An arginine near the end of the target chain stands out at this site, with a heavy-chain loop of the starting antibody Fv gathered around it. The target is a response regulator receiver domain-containing protein from Rhodoblastus, or possibly one domain of it.

Target: MSAICIIDDDCLIRLGIEMVLEDAGFRVRTFSSAAEFLQTGDFSDIDCILTDVEMPGGVTGLDLLAEMGGAAPACPIVVMTGKGEGSFRRAALALGARGYLEKPVPAPRLVAAVSDALRPAAPILAAE

Starting design: VH: QITLKESGPTLVKPTQTLTLTCTFSGFSHDPDRPDSSWIRQPPGKALEWLASIYGRDHEMYNPSLKSRLTVTKDTSKNQVVLTMTNMDPVDTATYYCARILDAILDYWGQGTLVTVSS VL: DIQMTQSPSSLSTSVGDRVTITCRASQDIDDYLAWYQQKPGKAPKLLIYDADNLQSGVASRFSGSGSGTDFTFTISSLQPEDVATYFCQQAQSTPLTFGQGTKLEIK

Backbone model:
């Protein structure tokens, strides 16, 4: 059972997304900020991160993506933005986001995006 | 090029279990890739969404029918299987499989009529 | 569950006429609405997604508009091959739900 981490400062949005993903057979952990998530220091039991871009507390979803995208990434990150914030899409993808969603996210699109992010990425080619 | 085809019995008796198979062809190789849905249409009535399956094992079901439905995927055969228990004459319908992409059903099979009658 | 109500339930008109079909959602679905064409004895075919986006390979005489709860589907100039039943579908939430359909005929 795949474990999904939800990071969003809005408790109703977190609850709604949690309910959709659990109904679709995912296990869910939730955080109210990227700072709270980073405080755990370890995401080895998390298979995918679903994060809002704009959050209070000084660390954005894009900051989180930049922090975690350098080395062999441990898990994929899907980014969520508010409606009309499409300007973040290119930055998120350039930083290695495995998906991009505009809130409010329809339930079937949410499940599809997370399921797609869990598929193996093409490996970074190493010289032989 | 991309095709979906439903197969299974066209006549079942009340209380029997219906098993329908959707076979996909013409998709790119990714074994988990075609996310799919089952939809039915009773004669002369609106379409009714039954279930969707994302990846290998992430399913969503119509809540009104959830206790009667199971969807499974066999990626080695490019098949999705719908099982619907305790069939009743009101379940007589044309059953379709379709690809779901962003909650949109962009490729449909031709459908198979299933009649439930004694 | 989001109920989708189409109007009219049937329509008979002439080749070359403008056809308008409406769809009303029981609650706000933003622009997450699709339109399908279903010819007799055939599976539905996707025409329009996200209220106003024409699917690839679909004739430009078909269009859609609206957001929130009220949506409109238009055929700018009816052709003989457009005889079909047309359905809207909301894609905002599960269960996915469809309008009851509008049967379009040529007089």
């Amino acid at each position: 059972m795949s474990a999904i981490c939800i990071i969003d400062d809005d408790c109703l949005i977190r609850l709604g997304i949690e309910m959709v993903l659990e109904d679709a057979g995912f296990r869910v952990r939730t955080f109210s900020s990227a700072a709270e998530f980073l405080q755990t220091g370890d995401f080895s039991d998390i298979d995918c991160i679903l994060t809002d871009v704009e959050m209070p507390g000084g660390v954005t979803g894009l900051d989180l993506l930049a922090e975690m995208g350098g080395a062999a990434p441990a898990c994929p990150i899907v980014v969520m933005t508010g409606k009309g914030e499409g300007s973040f899409r290119r930055a998120a993808l350039a930083l290695g986001a495995r998906g991009y969603l505009e809130k409010p996210v329809p339930a079937p699109r949410l499940v599809a995006a997370v399921s797609d992010a869990l598929r193996p990425a093409a490996p970074i080619l190493a010289a032989e | 090029q991309i095709t979906l085809k439903e197969s299974g019995p066209t006549l079942v008796k009340p209380t029997q279990t219906l098993t329908l198979t959707c076979t996909f062809s013409g998709f790119s190789h990714d074994p988990d890739r075609p996310d799919s849905s089952w939809i039915r249409q009773p004669p002369g009535k609106a379409l009714e969404w039954l279930a969707s399956i994302y990846g290998r094992d992430h399913e969503m079901y119509n809540p009104s029918l959830k206790s009667r439905l199971t969807v499974t995927k066999d990626t080695s055969k490019n098949q999705v299987v719908l099982t619907m228990t305790n069939m009743d004459p009101v379940d007589t319908a044309t059953y379709y499989c379709a690809r779901i992409l962003d909650a949109i059903l962009d490729y449909w099979g031709q459908g198979t009529l299933v009649t439930v009658s004694s | 569950d989001i109920q989708m109500t189409q109007s009219p339930s049937s329509l008979s008109t002439s080749v070359g006429d403008r056809v308008t079909i409406t769809c009303r959602a029981s609650q706000d679905i933003d622009d997450y609405l699709a339109w399908y064409q279903q010819k007799p004895g055939k599976a539905p075919k996707l025409l329009i997604y996200d209220a106003d986006n024409l699917q690839s390979g679909v004739a430009s005489r078909f269009s859609g508009s609206g957001s929130g709860t009220d949506f409109t589907f238009t055929i700018s100039s009816l052709q003989p091959e457009d005889v079909a039943t047309y359905f809207c579908q909301q894609a905002q939430s599960t269960p996915l739900t469809f309008g009851q359909g509008t049967k379009l005929e040529i007089k």

Every structure and effect described here comes from a computed prediction, and none was measured. HC and LC mark the binder's heavy and light chains, each numbered sequentially, and residues without a prefix belong to the target, including that arginine, R119. Each step is compared with the baseline, the best design so far.

Does LC T94F, in CDR-L3, strengthen predicted binding?

Result: Yes, by a large margin, and the variant becomes the baseline. The threonine rests against P108 alone, whereas phenylalanine covers A107 too. These small nonpolar helix residues probably suit a broad aromatic ring. Elsewhere, HC M60 moves from V111 to D23 and A24.

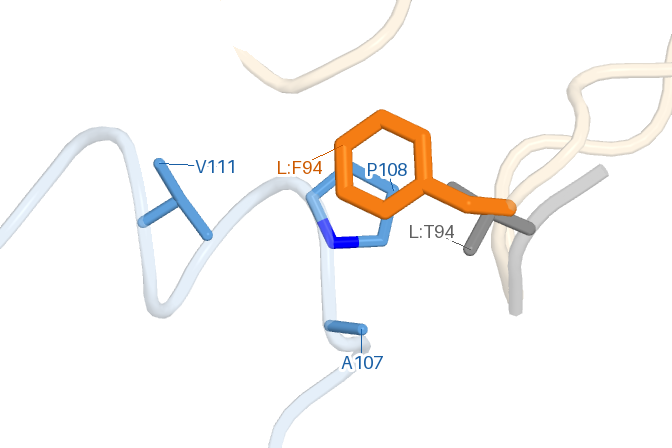
LC T94F beside A107, P108 and V111, with the old side chain gray, the new one orange and target residues blue. Each close-up shows one of several predicted models, with close polar atoms joined by dashes; some don't hold up in repeat predictions, and the text doesn't count them.

True or false: HC R33Y in CDR-H1 with LC D50T in CDR-L2 would outperform the baseline.

Result: False, the two are predicted to tie. HC R33 gives up its salt bridge to D116 and LC D50 its bridge to R109, while their replacements only graze R119 and R109, respectively. Removing a positive charge from beside R119 may offset the losses.

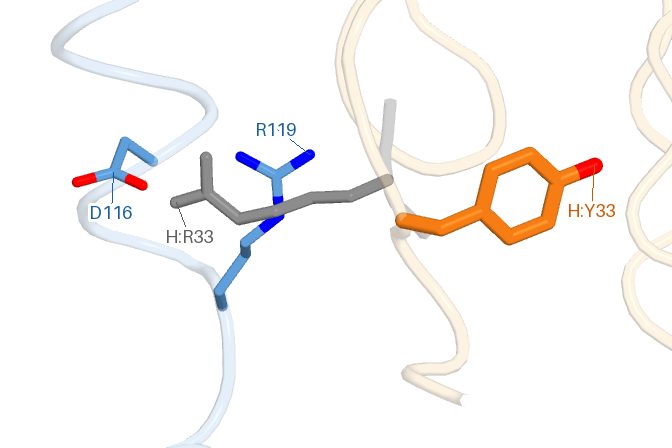
HC R33Y with target residues D116 and R119.

Real talk, is HC D30E in CDR-H1 bad news for binding?

Result: No, the prediction is neutral. Glutamate keeps the negative charge, but the longer side chain does not maintain the salt bridge to R119. That bridge seems to contribute little.

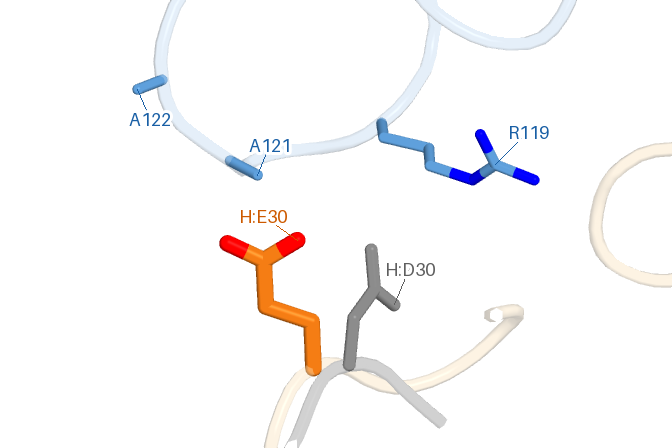
HC D30E with target residues R119, A121 and A122.

Does HC R33A tighten the binder's hold on the target?

Result: No, modelled binding stays about the same. Alanine loses the bridge to D116 and the packing against R119, and the backbone hydrogen bond between HC D32 and R119 goes too. The repulsion between the arginines also disappears, so gains and losses may cancel.

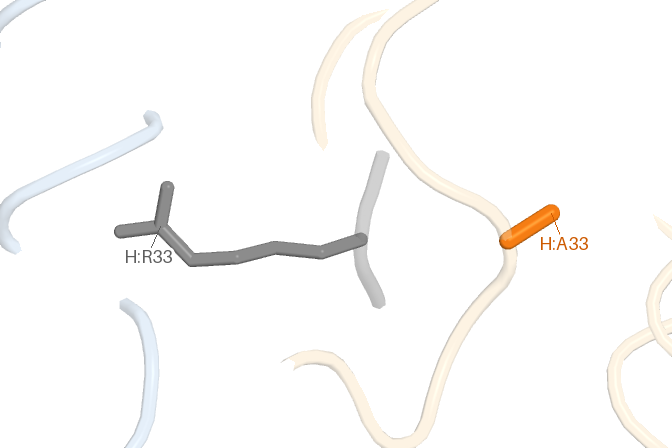
HC R33A, with the old binder overlaid on the new pose and no target residue near enough to draw.

True or false: HC R33P would beat the baseline.

Result: False, the computed outcome is a tie. Proline sheds the same contacts as alanine, and HC K73 in the framework now brings its positive charge near R119. The loop apparently tolerates a rigid residue here.

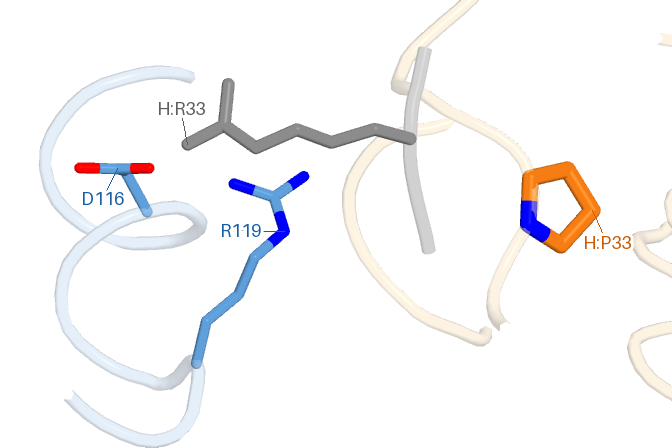
HC R33P with target residues D116 and R119.

Are LC A91S and LC F94L, both in CDR-L3, bad news together?

Result: Yes, predicted binding suffers, so the baseline keeps LC F94. Serine brushes P106 and P108 just as alanine does, while leucine holds P108 but loses A107. Losing the ring is the likelier cause, although neither mutation is tested alone.

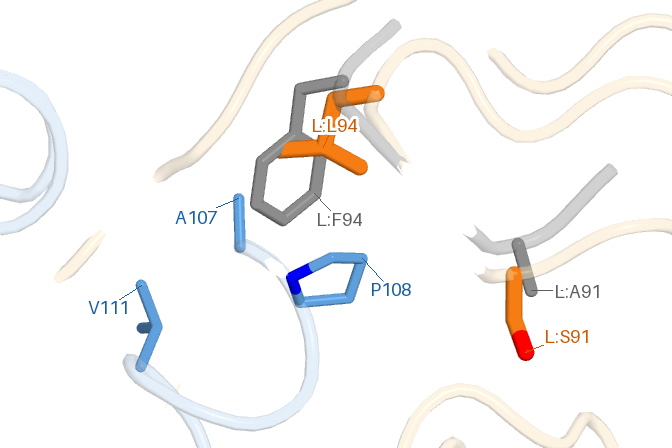
LC F94L and LC A91S with target residues A107, P108 and V111.

Does HC E59F, in CDR-H2, strengthen binding?

Result: No, it is expected to stay about the same. Glutamate and phenylalanine both merely skim D23 and A24, so the ring seems to find nothing to settle against.

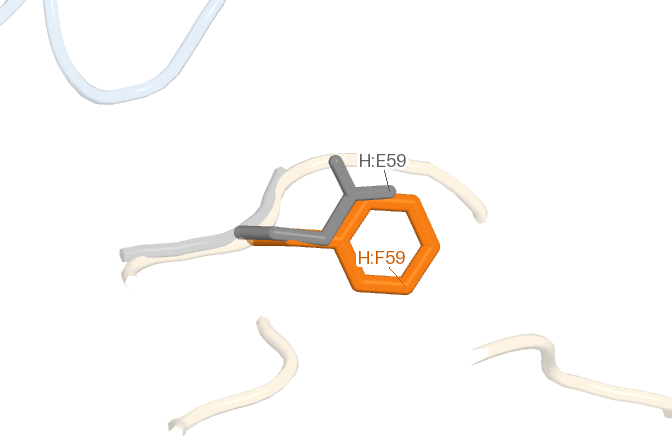
HC E59F, with no target residue close enough to show.

True or false: HC D30S with LC Q92N, in CDR-L3, would outperform the baseline.

Result: False, they come out level in the prediction. Serine drops the salt bridge to R119, and HC D32 loses its backbone hydrogen bond there. Asparagine stays near P106, A107 and P108 but lacks the main-chain hydrogen bond of LC Q92 to A107. These polar links appear dispensable in this combination.

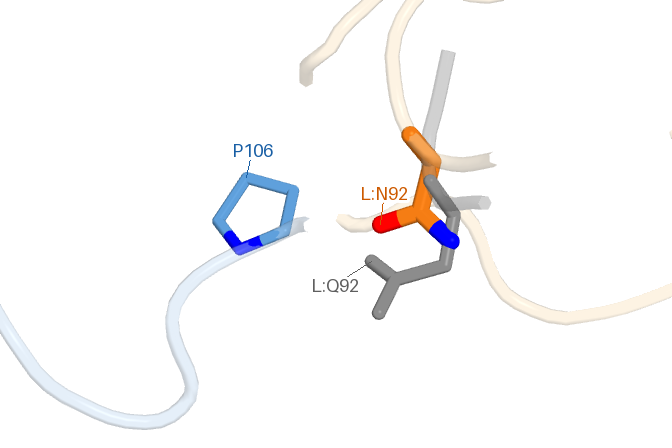
LC Q92N with target residue P106.

Is LC Y32T, in CDR-L1, bad news for binding?

Result: No, the modelled effect is neutral. Tyrosine lies against P106 and R109, and the smaller threonine keeps only P106. The ring's contact with R109 probably adds little.

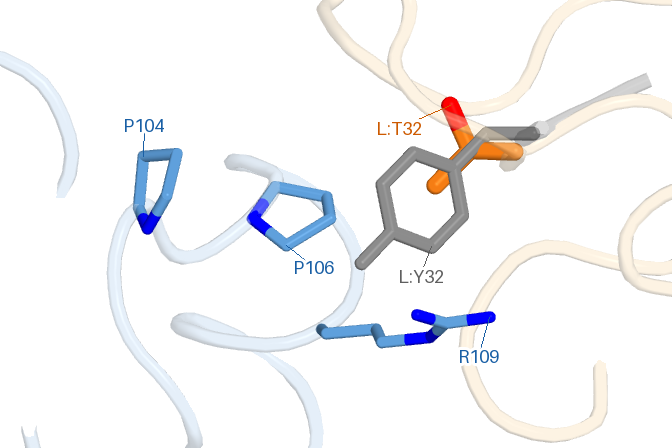
LC Y32T with target residues P104, P106 and R109.

Does HC G55F, in CDR-H2, strengthen binding?

Result: Yes, predicted binding improves, and the mutation joins LC T94F in the baseline. Glycine offers only a backbone hydrogen bond to S115. Phenylalanine keeps it and lays a ring against L118, R119 and P120, plausibly burying nonpolar surface where the helix ends. Nearby, HC Y54 gains contact with S115 and HC H58 with S2, while HC R33 no longer presses its charge against R119.

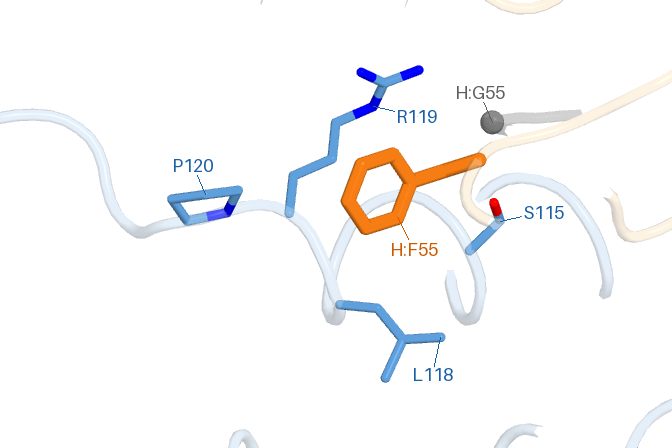
HC G55F with target residues S115, L118, R119 and P120.

True or false: HC D35R in CDR-H1 with HC H58S in CDR-H2 would outperform the baseline.

Result: False, it is predicted to fall far short. HC D35 forms a salt bridge with R119, whereas arginine puts a like charge there, despite pairing with D116. Serine still touches F26 but loses the histidine's hydrogen bonds to S2 and the A24 backbone, along with its packing against S2. The charge reversal is a plausible cause, but either mutation could contribute.

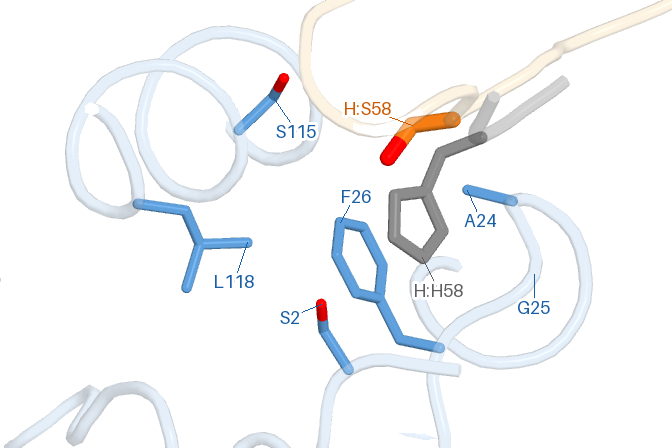
HC H58S with target residues including S2, A24 and F26.

Real talk, is HC A103L in CDR-H3 bad news?

Result: Yes, computed binding suffers badly. Alanine sits against P108, and leucine may be too bulky for that space. The variant yields no reliable model of the complex, so there are no new contacts to confirm this.

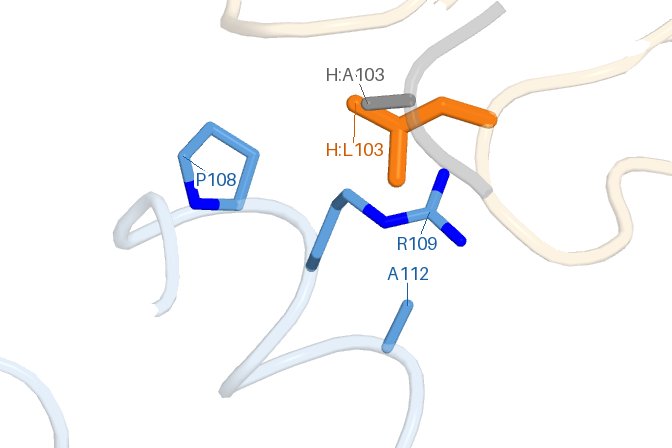
HC A103L with target residues P108, R109 and A112.

Does HC H58V strengthen binding?

Result: No, the prediction hardly moves. Valine keeps the F26 contact without the links to S2 and A24, and HC R56 now reaches L118. This points toward HC D35R as the main cause of the earlier drop with HC H58S, though valine may simply suit F26 better than serine does.

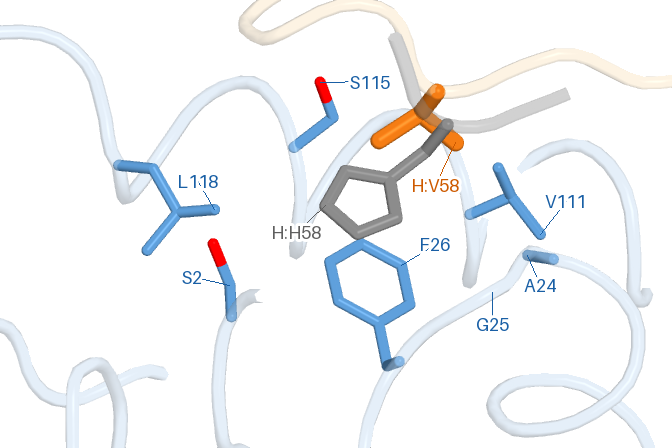
HC H58V with target residues including S2, A24, F26 and L118.

True or false: HC D30Y would bind better than the baseline.

Result: False, a tie is expected. Tyrosine gives up the R119 salt bridge and finds no lasting partner, much like glutamate and serine at this position.

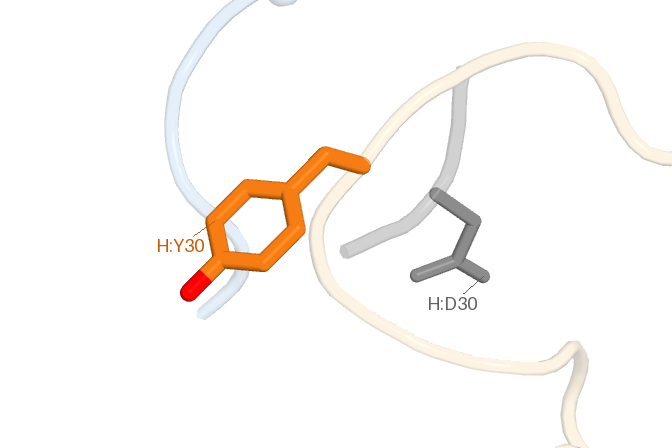
HC D30Y, with the old binder superimposed on the new pose and no target residue within drawing range.

Are HC R33P and LC A91Y together bad news for binding?

Result: No, good news: predicted binding rises, and both mutations enter the baseline. Proline preserves the backbone hydrogen bond that HC R33 makes to R119 by this stage. Tyrosine lightly touches R109 as well as P106 and P108. Elsewhere, HC D102 gains a salt bridge to R109 and HC D35 a hydrogen bond to S115, although HC K73 approaches the like-charged R119.

The benefit may therefore be indirect. HC R33P alone is neutral on an earlier baseline, which hints at a role for the tyrosine, but this step does not separate them.

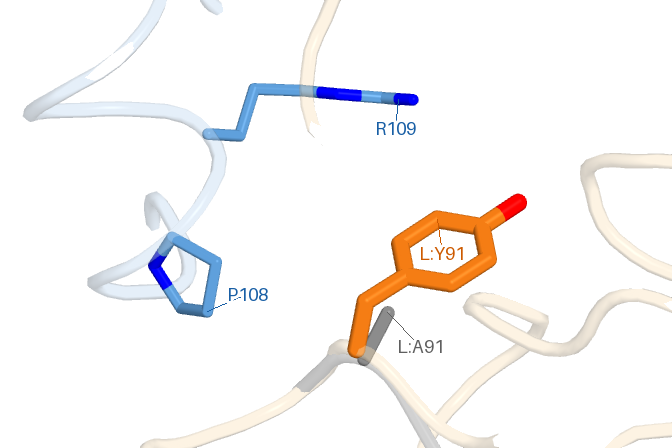
LC A91Y with target residues P108 and R109.

Does HC D30I strengthen binding?

Result: No, modelled binding stays about the same. Isoleucine trades the R119 salt bridge for a glancing touch, while HC R56 picks up a bridge to D47. Once again the aspartate appears replaceable.

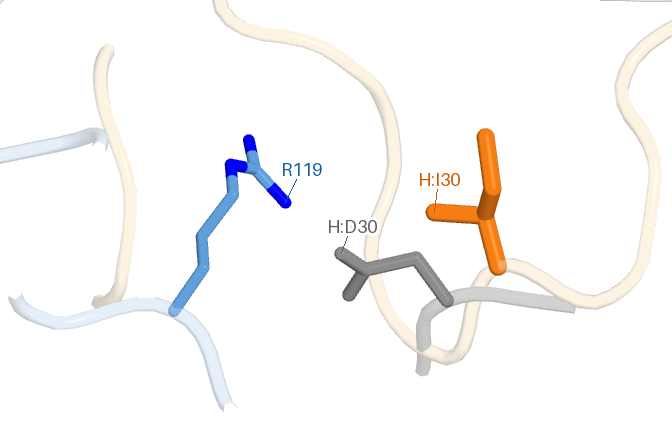
HC D30I with target residue R119.

True or false: LC Q92G would outperform the baseline.

Result: False, the two are predicted to tie. Glutamine and glycine both only skirt P106, A107 and P108, suggesting that the side chain does little. HC E59 loses its main-chain hydrogen bond to A24 at no evident cost.

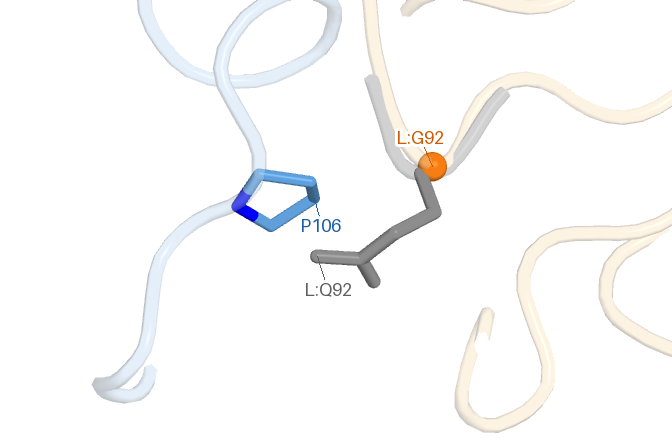
LC Q92G with target residue P106.

The best design overall carries LC T94F, HC G55F, HC R33P and LC A91Y. Its predicted binding is far better than that of the start, and its interface is modelled with confidence.

Final design: VH: QITLKESGPTLVKPTQTLTLTCTFSGFSHDPDPPDSSWIRQPPGKALEWLASIYFRDHEMYNPSLKSRLTVTKDTSKNQVVLTMTNMDPVDTATYYCARILDAILDYWGQGTLVTVSS VL: DIQMTQSPSSLSTSVGDRVTITCRASQDIDDYLAWYQQKPGKAPKLLIYDADNLQSGVASRFSGSGSGTDFTFTISSLQPEDVATYFCQQYQSFPLTFGQGTKLEIK

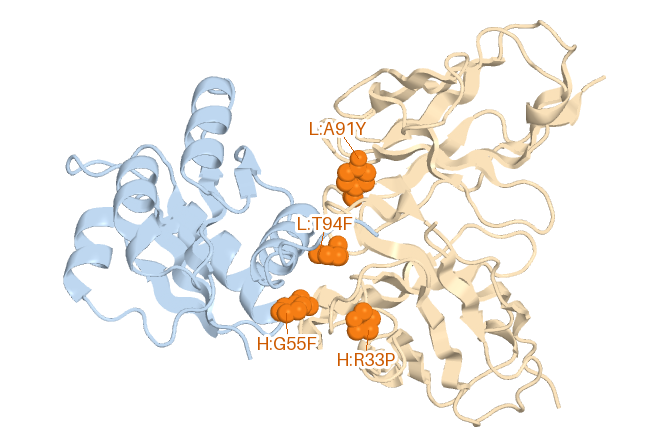
The whole final complex, with the target pale blue, the binder pale orange and side chains that differ from the start as orange spheres.

For this target, the predictions favor aromatic rings on two largely nonpolar patches: LC F94 against A107 and P108, and HC F55 against L118, R119 and P120. They also favor HC P33 and LC Y91 as a pair, a small side chain such as HC A103 facing P108 and, less certainly, an acid such as HC D35 facing R119. HC Y54 along V111, A112 and S115, and HC D102 paired with R109, belong to the modelled interface but are never varied.

HC D30 accepts very different side chains, and the single mutations at HC H58, HC E59, LC Y32 and LC Q92 make little predicted difference. A ring that finds no surface, as in HC D30Y or HC E59F, brings no computed gain. The changes to avoid are added bulk at HC A103 and, judging from paired mutations, a positive charge in place of HC D35 or loss of the ring at LC F94.